# Designing a minibinder against phosphoglycerate mutase

The target is phosphoglycerate mutase from leotiomyceta.

Target sequence: MSDLHATTPRVFLARHGETEWTRTGQYTGTTDIPLTEFGRTQVSGSARVLVGKGKLVDPDNLITVFVSPRKRAQDTFGLLFNAKNDDHGVLAPDKLVVTEDIAEWDYGEYEGMLVADIKRGRRERGLDQDRDFYIWRDGCEGGESAQQVTERLDLMIGRIKDIQRPYMDGRGRGDIVLVAHGLILRAFVKRWLGYPLDMKFEMMLSPGGIGVVSYKDHNVDEPALFIGLSLPA

Starting binder sequence: MKKKKKILVFLKINKEAKGKTLEELRKLVKELVKEVKKEDPKAEVEIKEDGDNVIVWIEVDGAEGYQKIFGALKNLYEKLK

The predicted pose of the binder on its target:
């Protein structure tokens, strides 16, 4: 039996648009770097194609939009749902929930660093002698461990499942959006599927892109991955 | 750790998104399916056209199946950029 025609509720994973630190490759967790002009264009382009009445993300089908408290995510939310077009859906204000549960990984002492500098500093302190730094296993000094990220995402996933459970028969408008960040959304997908964070699992989710996860067989306990293509401007 | 989960890949491609004709999209999707079946012959693939969209659904066995077809997905993405 195929879920292709099922109206199983979905979780949309919206990554914020480009920032200056996206361009340079600097780890951006708690630092409140704004979108670049191009980053805003990326998000507006995705909104024009993917968000609106009858589109992939239809505001009338949404129960809740969860948004990270970071400015780059807040601005991305506004561009996705307050787009200036003739047929935009209006998202009711009570559907918006700001939560730290989907904030970017707290990079701690690695905040604002390039990965090469992180790796070099760790080796100078005697770490990583047998293998390279791997954030999914090693976490971040002074920030979050992989276990801490796993725990908060599992709580968030549990909350989402509880919200969507009444909609598994496909009769309601049970979709949810997360507006968040590149690393935490990839972590979310791994946990959604029940994989440990250190398992290798490649995912294409460009700045301003939208991914999708859902369920198999109308069963809240059978999570599934749907990968939507990012359509930046 | 080995898990026997199905992974479902859903692609929804609007014909106007990158200035492609519907015929060009059909060709790209056929190429995707060929690559997917070459890399994972057990993959199940369904294709549907719905108005301005081409919808592709691919089912594979767990992360191992997904990893086998990831290159094909990436190739399609690059051709649509």
């Amino acid at each position: 039996m195929s879920d292709l025609h099922a109206t199983t509720p979905r979780v949309f994973l919206a990554r914020h648009g480009e920032t200056e630190w996206t361009r340079t490759g600097q780890y951006t967790g708690t630092t409140d770097i704004p979108l670049t002009e191009f980053g805003r264009t990326q998000v507006s382009g995705s909104a024009r194609v993917l968000v609106g009445k009858g589109k992939l993300v239809d505001p009338d089908n949404l129960i809740t939009v969860f948004v990270s408290p970071r400015k780059r995510a807040q601005d991305t939310f506004g561009l996705l749902f307050n787009a200036k077009n003739d047929d935009h859906g209006v998202l009711a204000p009570d559907k918006l929930v700001v939560t730290e549960d989907i904030a970017e990984w707290d990079y701690g002492e690695y905040e604002g660093m390039l990965v090469a500098d992180i790796k070099r500093g760790r080796r100078e302190r005697g770490l990583d002698q047998d293998r390279d730094f791997y954030i999914w296993r090693d976490g971040c000094e002074g920030g979050e461990s992989a276990q801490q990220v796993t725990e908060r995402l599992d709580l968030m996933i549990g909350r989402i499942k509880d919200i969507q459970r009444p909609y598994m028969d496909g009769r309601g408008r049970g979709d949810i959006v997360l507006v968040a960040h590149g690393l935490i959304l990839r972590a979310f997908v791994k946990r959604w599927l029940g994989y440990p964070l250190d398992m290798k699992f490649e995912m294409m989710l460009s700045p301003g892109g939208i991914g999708v996860v859902s369920y198999k067989d109308h069963n809240v306990d059978e999570p599934a991955l749907f990968i939507g293509l990012s359509l930046p401007a | 750790m080995k898990k026997k989960k199905k992974i479902l890949v859903f692609l929804k491609i609007n014909k106007e998104a990158k200035g492609k004709t519907l015929e060009e999209l059909r060709k790209l999707v056929k190429e995707l399916v060929k690559e997917v079946k070459k890399e994972d012959p057990k993959a199940e693939v369904e294709i549907k056209e719905d108005g301005d969209n081409v919808i592709v659904w691919i089912e594979v066995d767990g992360a191992e199946g997904y990893q086998k077809i990831f290159g094909a997905l990436k190739n399609l993405y690059e051709k649509l950029k």

All structures and outcomes here are computed predictions, and none has been measured in an experiment.

## Step 1: Arg for Phe10, Pro for Lys12, His for Tyr66

The starting binder, our template, receives arginine in place of Phe10, proline in place of Lys12 and histidine in place of Tyr66. On the target, Phe10 rests against Phe226 and Lys12 grazes Leu56. The binder's helical Tyr66 contacts the target's Phe201 and Ile227 and hydrogen-bonds to the Glu202 backbone.

The combination is expected to hurt, and the template stays. The variant has no reliable pose, and no single substitution can be blamed.

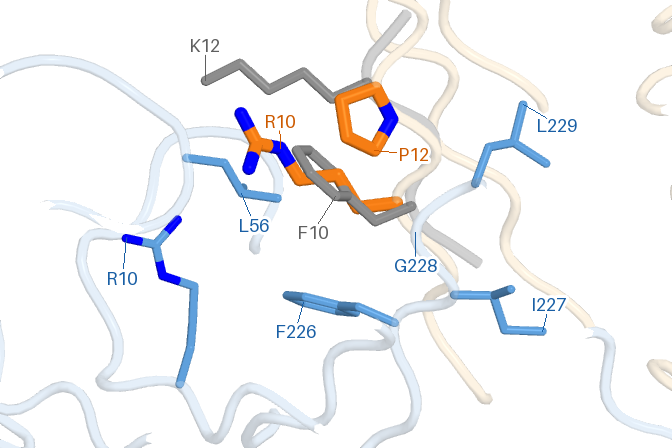
Arginine at 10 and proline at 12 overlaid on the template's pose near the target's Leu56 and Phe226, with old side chains gray, new ones orange and target residues blue. The close-ups each come from a single predicted structure, whose polar contacts are dashed; a bond that most other predictions lack is treated as absent in the text.

## Step 2: Arg for Glu46

Arginine in place of Glu46 reverses a charge on the binder's second strand, where the glutamate brushes the target's Leu4.

Predicted binding is essentially unchanged, so Glu46 stays. Arginine only skims the target's Met1, probably too peripheral a contact for charge to matter.

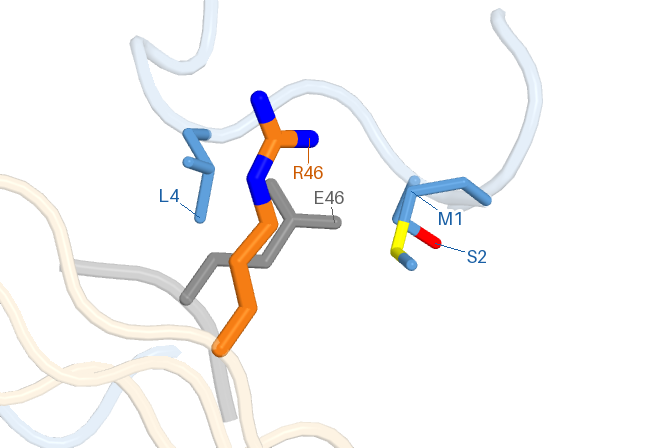
Arginine in place of Glu46, with the target's Met1, Ser2 and Leu4.

## Step 3: Ile for Ala17, Glu for Trp57, Asn for Gln67

The binder takes isoleucine in place of Ala17, glutamate in place of Trp57 and asparagine in place of Gln67. Ala17, in a loop, has no steady partner. Trp57, on the third strand, grazes the target's Phe226, and the helical Gln67 hydrogen-bonds to the target's Lys200 backbone.

The modelled interaction gets stronger, and this becomes the template. Asn67 keeps the Lys200 bond, Glu57 lightly touches the target's Ser2 and His5, and Ile17 finds no lasting contact. The binder's Leu8 even loses its backbone bond to Phe226, so the contacts do not explain the gain.

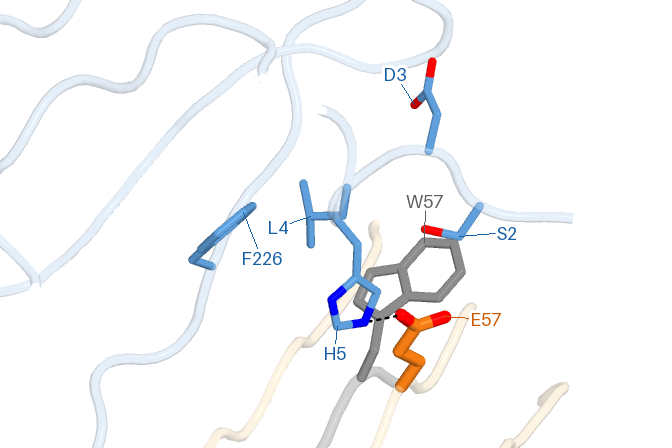
Glutamate in place of Trp57, with the target's Ser2, His5 and Phe226.

## Step 4: Glu for Ile17, Tyr for Glu46

This step puts glutamate in place of Ile17 and tyrosine in place of Glu46. Neither outgoing residue has a steady target contact.

The variant scores level with the template and is set aside. Glu17 brushes the target's Val49 and Ser230, and Tyr46 its Ser2 and Leu4. Elsewhere, the binder's Lys18, Leu76 and Tyr77 reach the target's Leu229, so extra contacts need not improve a prediction.

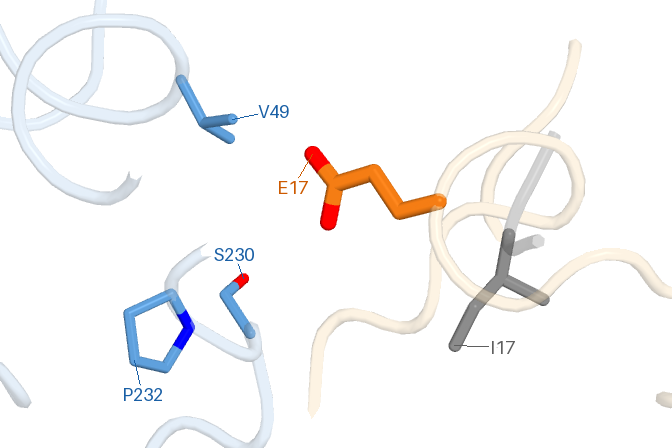
Glutamate in place of Ile17, with the target's Val49, Ser230 and Pro232.

## Step 5: Ala for Lys3, Phe for Tyr66

Alanine in place of Lys3 comes with phenylalanine in place of Tyr66. The lysine grazes the target's Glu222, while the tyrosine lies against Phe201 and Ile227 and bonds to the Glu202 backbone.

Predicted binding is reduced, and both are dropped. No dependable pose emerges. The missing tyrosine hydroxyl is a plausible cause, though this pair cannot establish that.

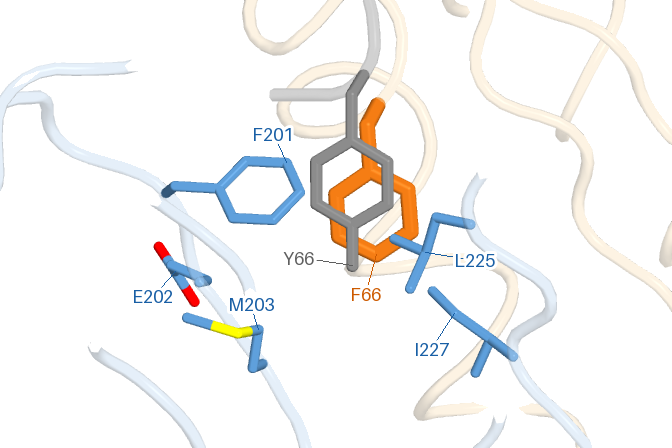
Phenylalanine in place of Tyr66, with the target's Phe201, Glu202 and Ile227.

## Step 6: Tyr for Glu57

Tyrosine in place of Glu57 returns a ring to the binder's third strand, where glutamate lightly touches the target's Ser2 and His5.

The substitution is expected to make little difference, and Glu57 remains. Tyrosine merely skims the target's Met1, suggesting a tolerant position. The binder's Lys5 and Ile17 gain contacts with the target's Leu193 and Leu231, respectively, to no evident benefit.

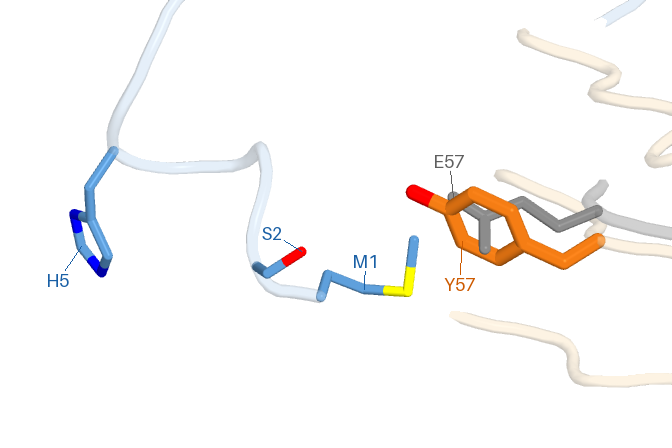
Tyrosine in place of Glu57, with the target's Met1, Ser2 and His5.

## Step 7: Met for Glu46

The binder gets methionine in place of Glu46, which has no lasting partner on the target.

The modelled interaction holds steady, as does the template. Methionine finds no partner either, although the binder's Lys5 now meets the target's Tyr195. Position 46 appears to lie outside the working interface.

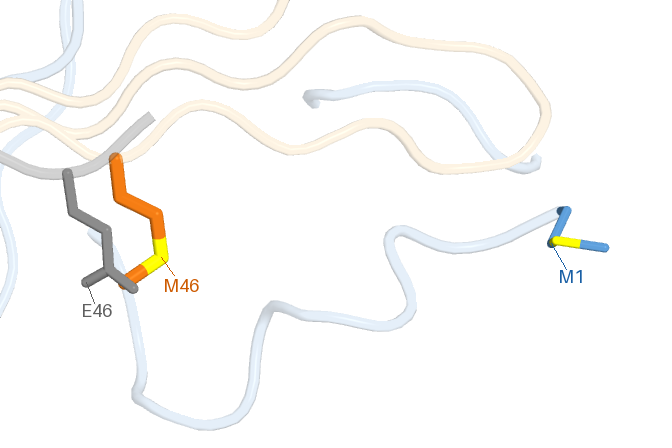
Methionine in place of Glu46, with the target's Met1.

## Step 8: Arg for Phe10, Asn for Glu59, Asn for Tyr77

Here the binder has arginine in place of Phe10, asparagine in place of Glu59 and asparagine in place of Tyr77. On the target, Phe10 contacts Leu4 and Phe226, Glu59 forms a salt bridge with Lys216, and Tyr77 rests on Met204 and Ser230.

Predicted binding stays about the same, and nothing is carried forward. Arg10 lies against the target's Phe226, forms a salt bridge with Asp3 and bonds backbone to backbone with Ile227. Asn77 meets the target's Met204 and Leu229, while Asn59 loses the Lys216 bridge. Gains and losses may cancel.

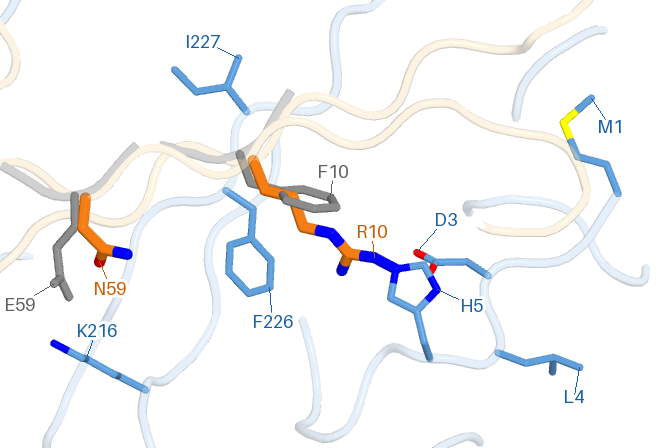
Arginine at 10 and asparagine at 59, with the target's Asp3, Lys216, Phe226 and Ile227.

## Step 9: Phe for Tyr66

Phenylalanine in place of Tyr66 now comes alone. The tyrosine contacts the target's Phe201 and Ile227 and hydrogen-bonds to the Glu202 backbone.

This is predicted to diminish binding, so tyrosine stays. The variant again lacks a trustworthy pose. Since only a hydroxyl is removed, the position probably needs a ring that can also hydrogen-bond, which could account for step 5 too.

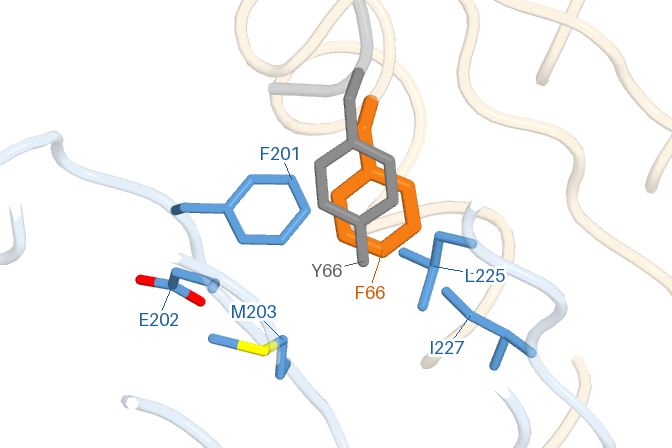
Phenylalanine in place of Tyr66, beside the target's Phe201, Glu202 and Ile227.

## Step 10: Tyr for Phe10

Tyrosine in place of Phe10 adds a hydroxyl to a ring resting on the target's Leu4 and Phe226.

It scores about even with the template and is not kept. Tyr10 retains both contacts and bonds through its backbone to the target's Ile227, while the binder's Lys5 bonds to the target's Leu193 backbone. The hydroxyl seems tolerated but unneeded.

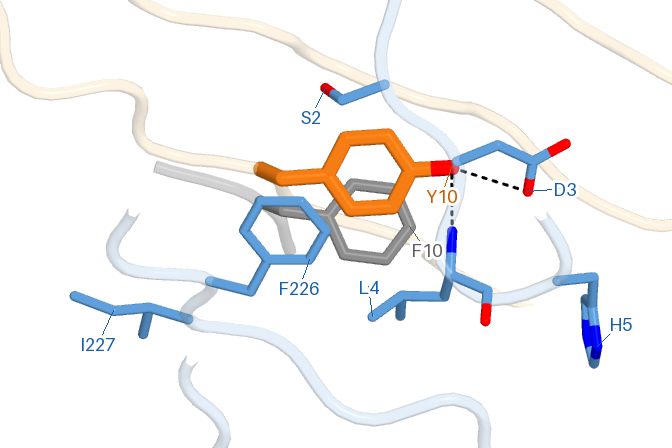
Tyrosine in place of Phe10, with the target's Leu4, Phe226 and Ile227.

## Step 11: Ser for Lys18, Ala for Glu59, Asp for Asn67, Tyr for Phe70

The substitutions are serine in place of Lys18, alanine in place of Glu59, aspartate in place of Asn67 and tyrosine in place of Phe70. Lys18 has no steady partner. On the target, Glu59 pairs with Lys216, Asn67 bonds to the Lys200 backbone, and Phe70 covers Glu202, Met203 and Met204.

The modelled interaction gets much weaker, and the set is discarded. There is no credible pose to inspect. Aspartate cannot donate a hydrogen bond as asparagine does and brings negative charge near the target's Glu202, but the other substitutions may contribute.

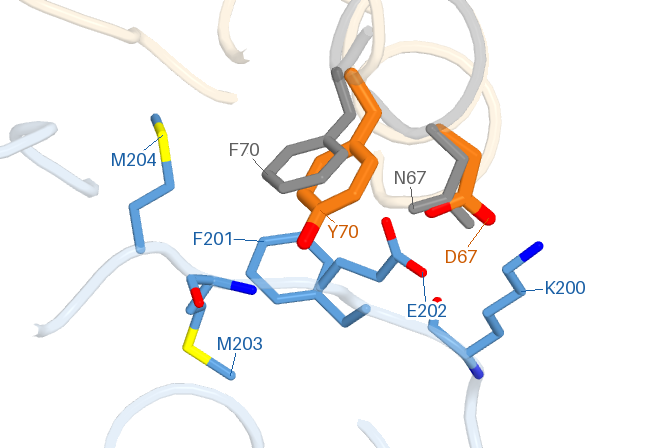
Aspartate at 67 and tyrosine at 70, overlaid on the template's pose beside the target's Lys200 through Met204.

## Step 12: Ile for Phe10, Ser for Glu59, Glu for Leu73, Pro for Leu80

The binder receives isoleucine in place of Phe10, serine in place of Glu59, glutamate in place of Leu73 and proline in place of Leu80. Phe10 contacts the target's Leu4 and Phe226, and Glu59 its Lys216. The two helical leucines graze the target's Met204 and Ser230, respectively.

Predicted binding is sharply reduced, leaving the template as it is. The pose becomes uncertain. A charge replacing a hydrophobic leucine, or a proline disturbing the helix's end, could be responsible, though neither is tested alone.

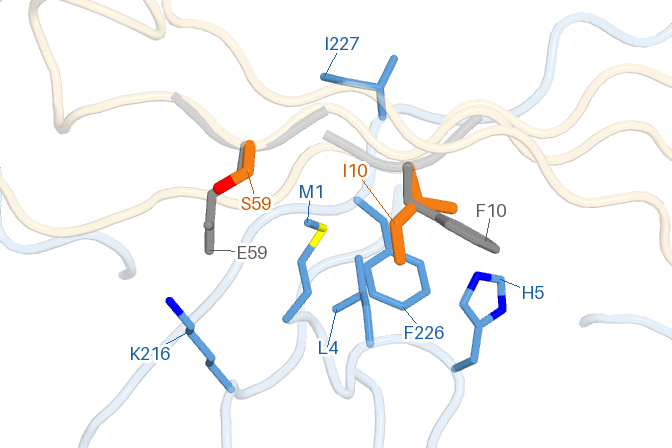
Isoleucine at 10 and serine at 59, overlaid on the template's pose near the target's Leu4, Lys216 and Phe226.

## Step 13: Arg for Phe10, Tyr for Lys18, His for Tyr66, Lys for Tyr77

This step combines arginine in place of Phe10, tyrosine in place of Lys18, histidine in place of Tyr66 and lysine in place of Tyr77. On the target, Phe10 touches Leu4 and Phe226, Tyr66 engages Phe201, Glu202 and Ile227, and Tyr77 meets Met204 and Ser230. Lys18 has no regular contact.

The set is predicted to boost binding and becomes the template. The pose shifts, with Arg10 still on the target's Phe226 and Tyr18 brushing its Leu229 and Leu231. Lys77 rests on Met204 and bonds to the Ser230 backbone. His66 keeps the Phe201 contact and the Glu202 bond, consistent with a need for a polar ring. The binder's Asn67 also gains a bond to the Glu202 backbone, while its Ile7 leaves the target's Leu225. Credit belongs to the group.

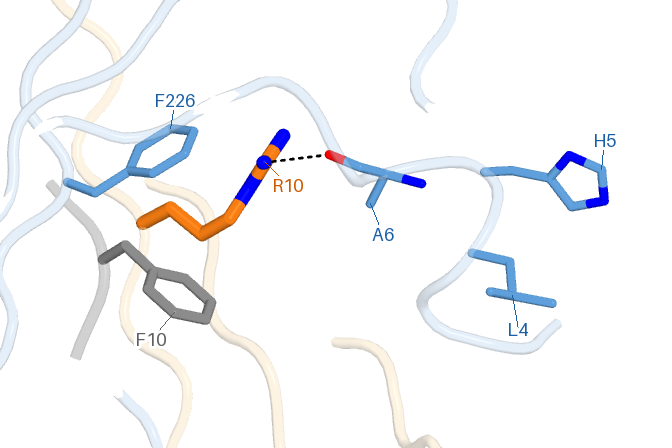
Arginine in place of Phe10, with the target's Leu4, His5 and Phe226.

## Step 14: Met for Lys5, Arg for Lys6, Trp for Ile55, Pro for Phe70

The variant carries methionine in place of Lys5, arginine in place of Lys6, tryptophan in place of Ile55 and proline in place of Phe70. The first three outgoing residues skim the target's Tyr195, Lys216 and Asp3, respectively, while Phe70 covers Glu202 through Met204.

It scores far below the template and is dropped. No convincing pose remains. Proline is the likeliest suspect, since it removes a well-packed ring and can kink the helix, but its effect is not isolated.

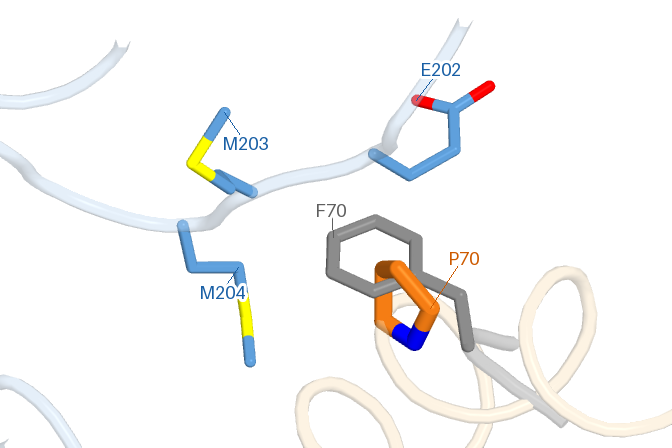
Proline in place of Phe70, overlaid on the template's pose beside the target's Glu202, Met203 and Met204.

## Step 15: Leu for Ile7

Leucine in place of Ile7 moves a side-chain branch on the binder's first strand. The isoleucine contacts the target's Tyr195 and Phe201.

The substitution is expected to help and joins the template. Leu7 nestles against the target's Leu193 and Phe201. The binder's Leu8 gains contacts with the target's Lys216 and Ala224, and its Arg10 bonds backbone to backbone with Leu225. Leucine's shape probably lets the strand sit more snugly.

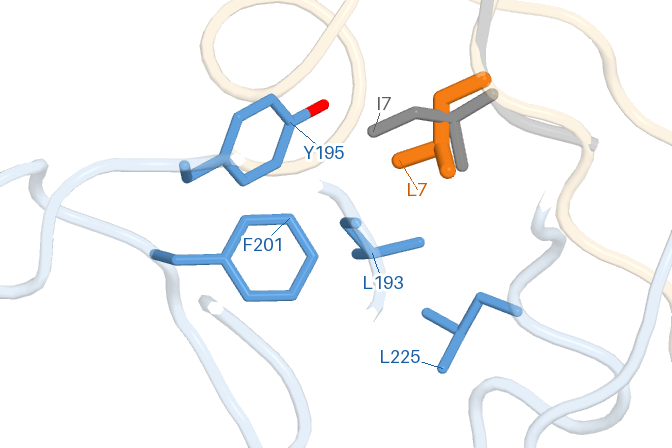
Leucine in place of Ile7, with the target's Leu193, Tyr195, Phe201 and Leu225.

## Step 16: Pro for Lys12, Asn for Glu59

The binder takes proline in place of Lys12 and asparagine in place of Glu59. Lys12 sits near a like charge, the target's Arg10, and Glu59 forms a salt bridge with the target's Lys216.

Predicted binding is improved, and both are carried forward. Pro12 rests on the target's Asp3 and bonds through its backbone to Ser2, while Asn59 only grazes Lys216. The binder's Lys5 and Lys6 engage the target's Glu222 and Lys216, respectively. Relief of charge repulsion may contribute, but context evidently matters: the template now holds every substitution from step 1.

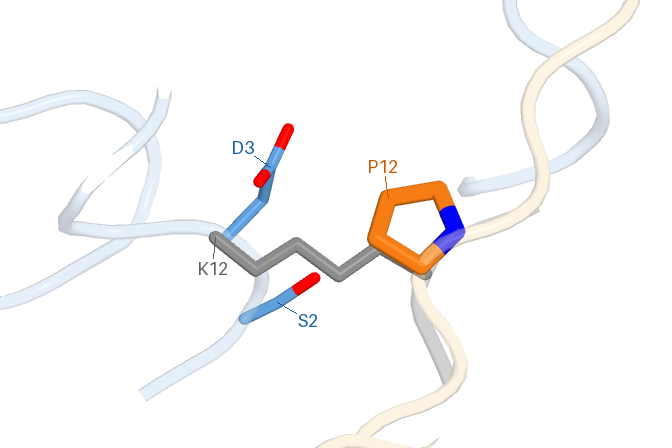
Proline in place of Lys12, with the target's Ser2 and Asp3.

## Step 17: Gln for Lys5, Gln for Asn67

Glutamine in place of Lys5 accompanies glutamine in place of Asn67. The lysine forms a salt bridge with the target's Glu222, and the asparagine bonds to the backbone of its Lys200 and Glu202.

The pair is predicted to diminish binding greatly, and the template stands. No reliable pose is found. Losing the salt bridge or lengthening the amide could explain this, although glutamine at 67 did bond to Lys200 in the starting design.

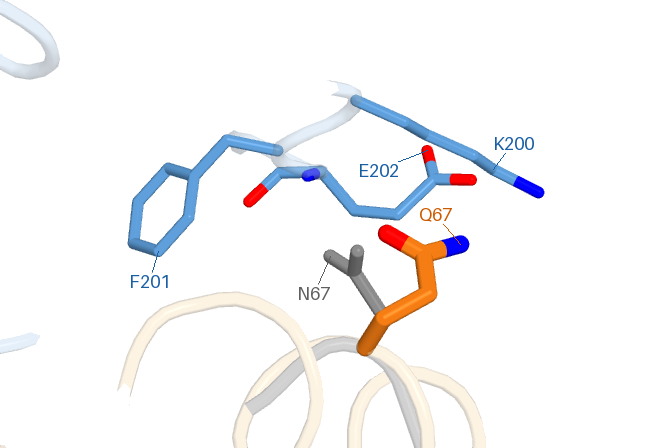
Glutamine in place of Asn67, overlaid on the template's pose beside the target's Lys200, Phe201 and Glu202.

## The final design

The best design comes from step 16 and combines the substitutions of steps 3, 13, 15 and 16. Its predicted binding is far better than the starting binder's, and its interface is modelled with confidence.

Final sequence: MKKKKKLLVRLPINKEIYGKTLEELRKLVKELVKEVKKEDPKAEVEIKEDGDNVIVEINVDGAEGHNKIFGALKNLKEKLK

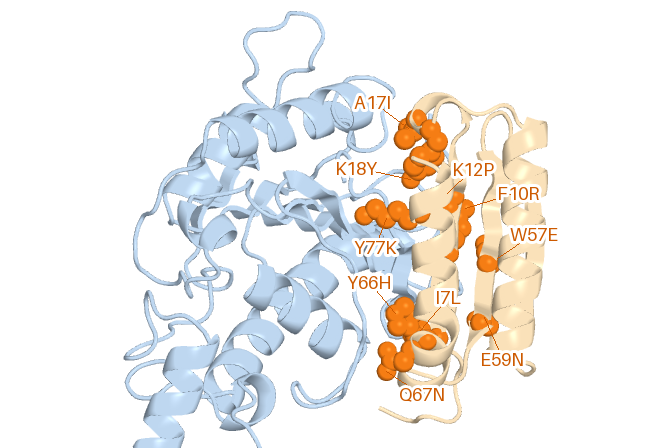
The final complex, with the target pale blue, the binder pale orange and side chains that differ from the start as orange spheres.

## What this target wants from a binder

The predictions favor a binder strand that pairs its backbone with the target's Leu225 and Ile227 through positions 8 and 10. Leucine beats isoleucine at 7, against the target's Leu193 and Phe201, and the binder's hydrophobic Val9 and Leu11 cover Ile227. In the best model, the binder's Lys5 and Arg10 pair with the target's Glu222 and Asp3, Pro12 meets the target's N-terminus, and Ile17 reaches its Val49, Leu50 and Leu231.

On the binder's helix, the models favor a hydrogen-bonding ring at 66, histidine or tyrosine, beside the target's Phe201 and Glu202. The best design also has a small Ala63 against the target's Tyr195, a short amide at 67 bonding to its backbone, and Phe70 over its Met203 and Met204.

The clearest thing to avoid is phenylalanine at 66. Proline in this helix, acidic residues at 67 or 73, and replacements for Lys5 or Phe70 appear only in combinations that score far lower, so they remain suspects. Varying position 46, or putting tyrosine at 57, brings no predicted gain.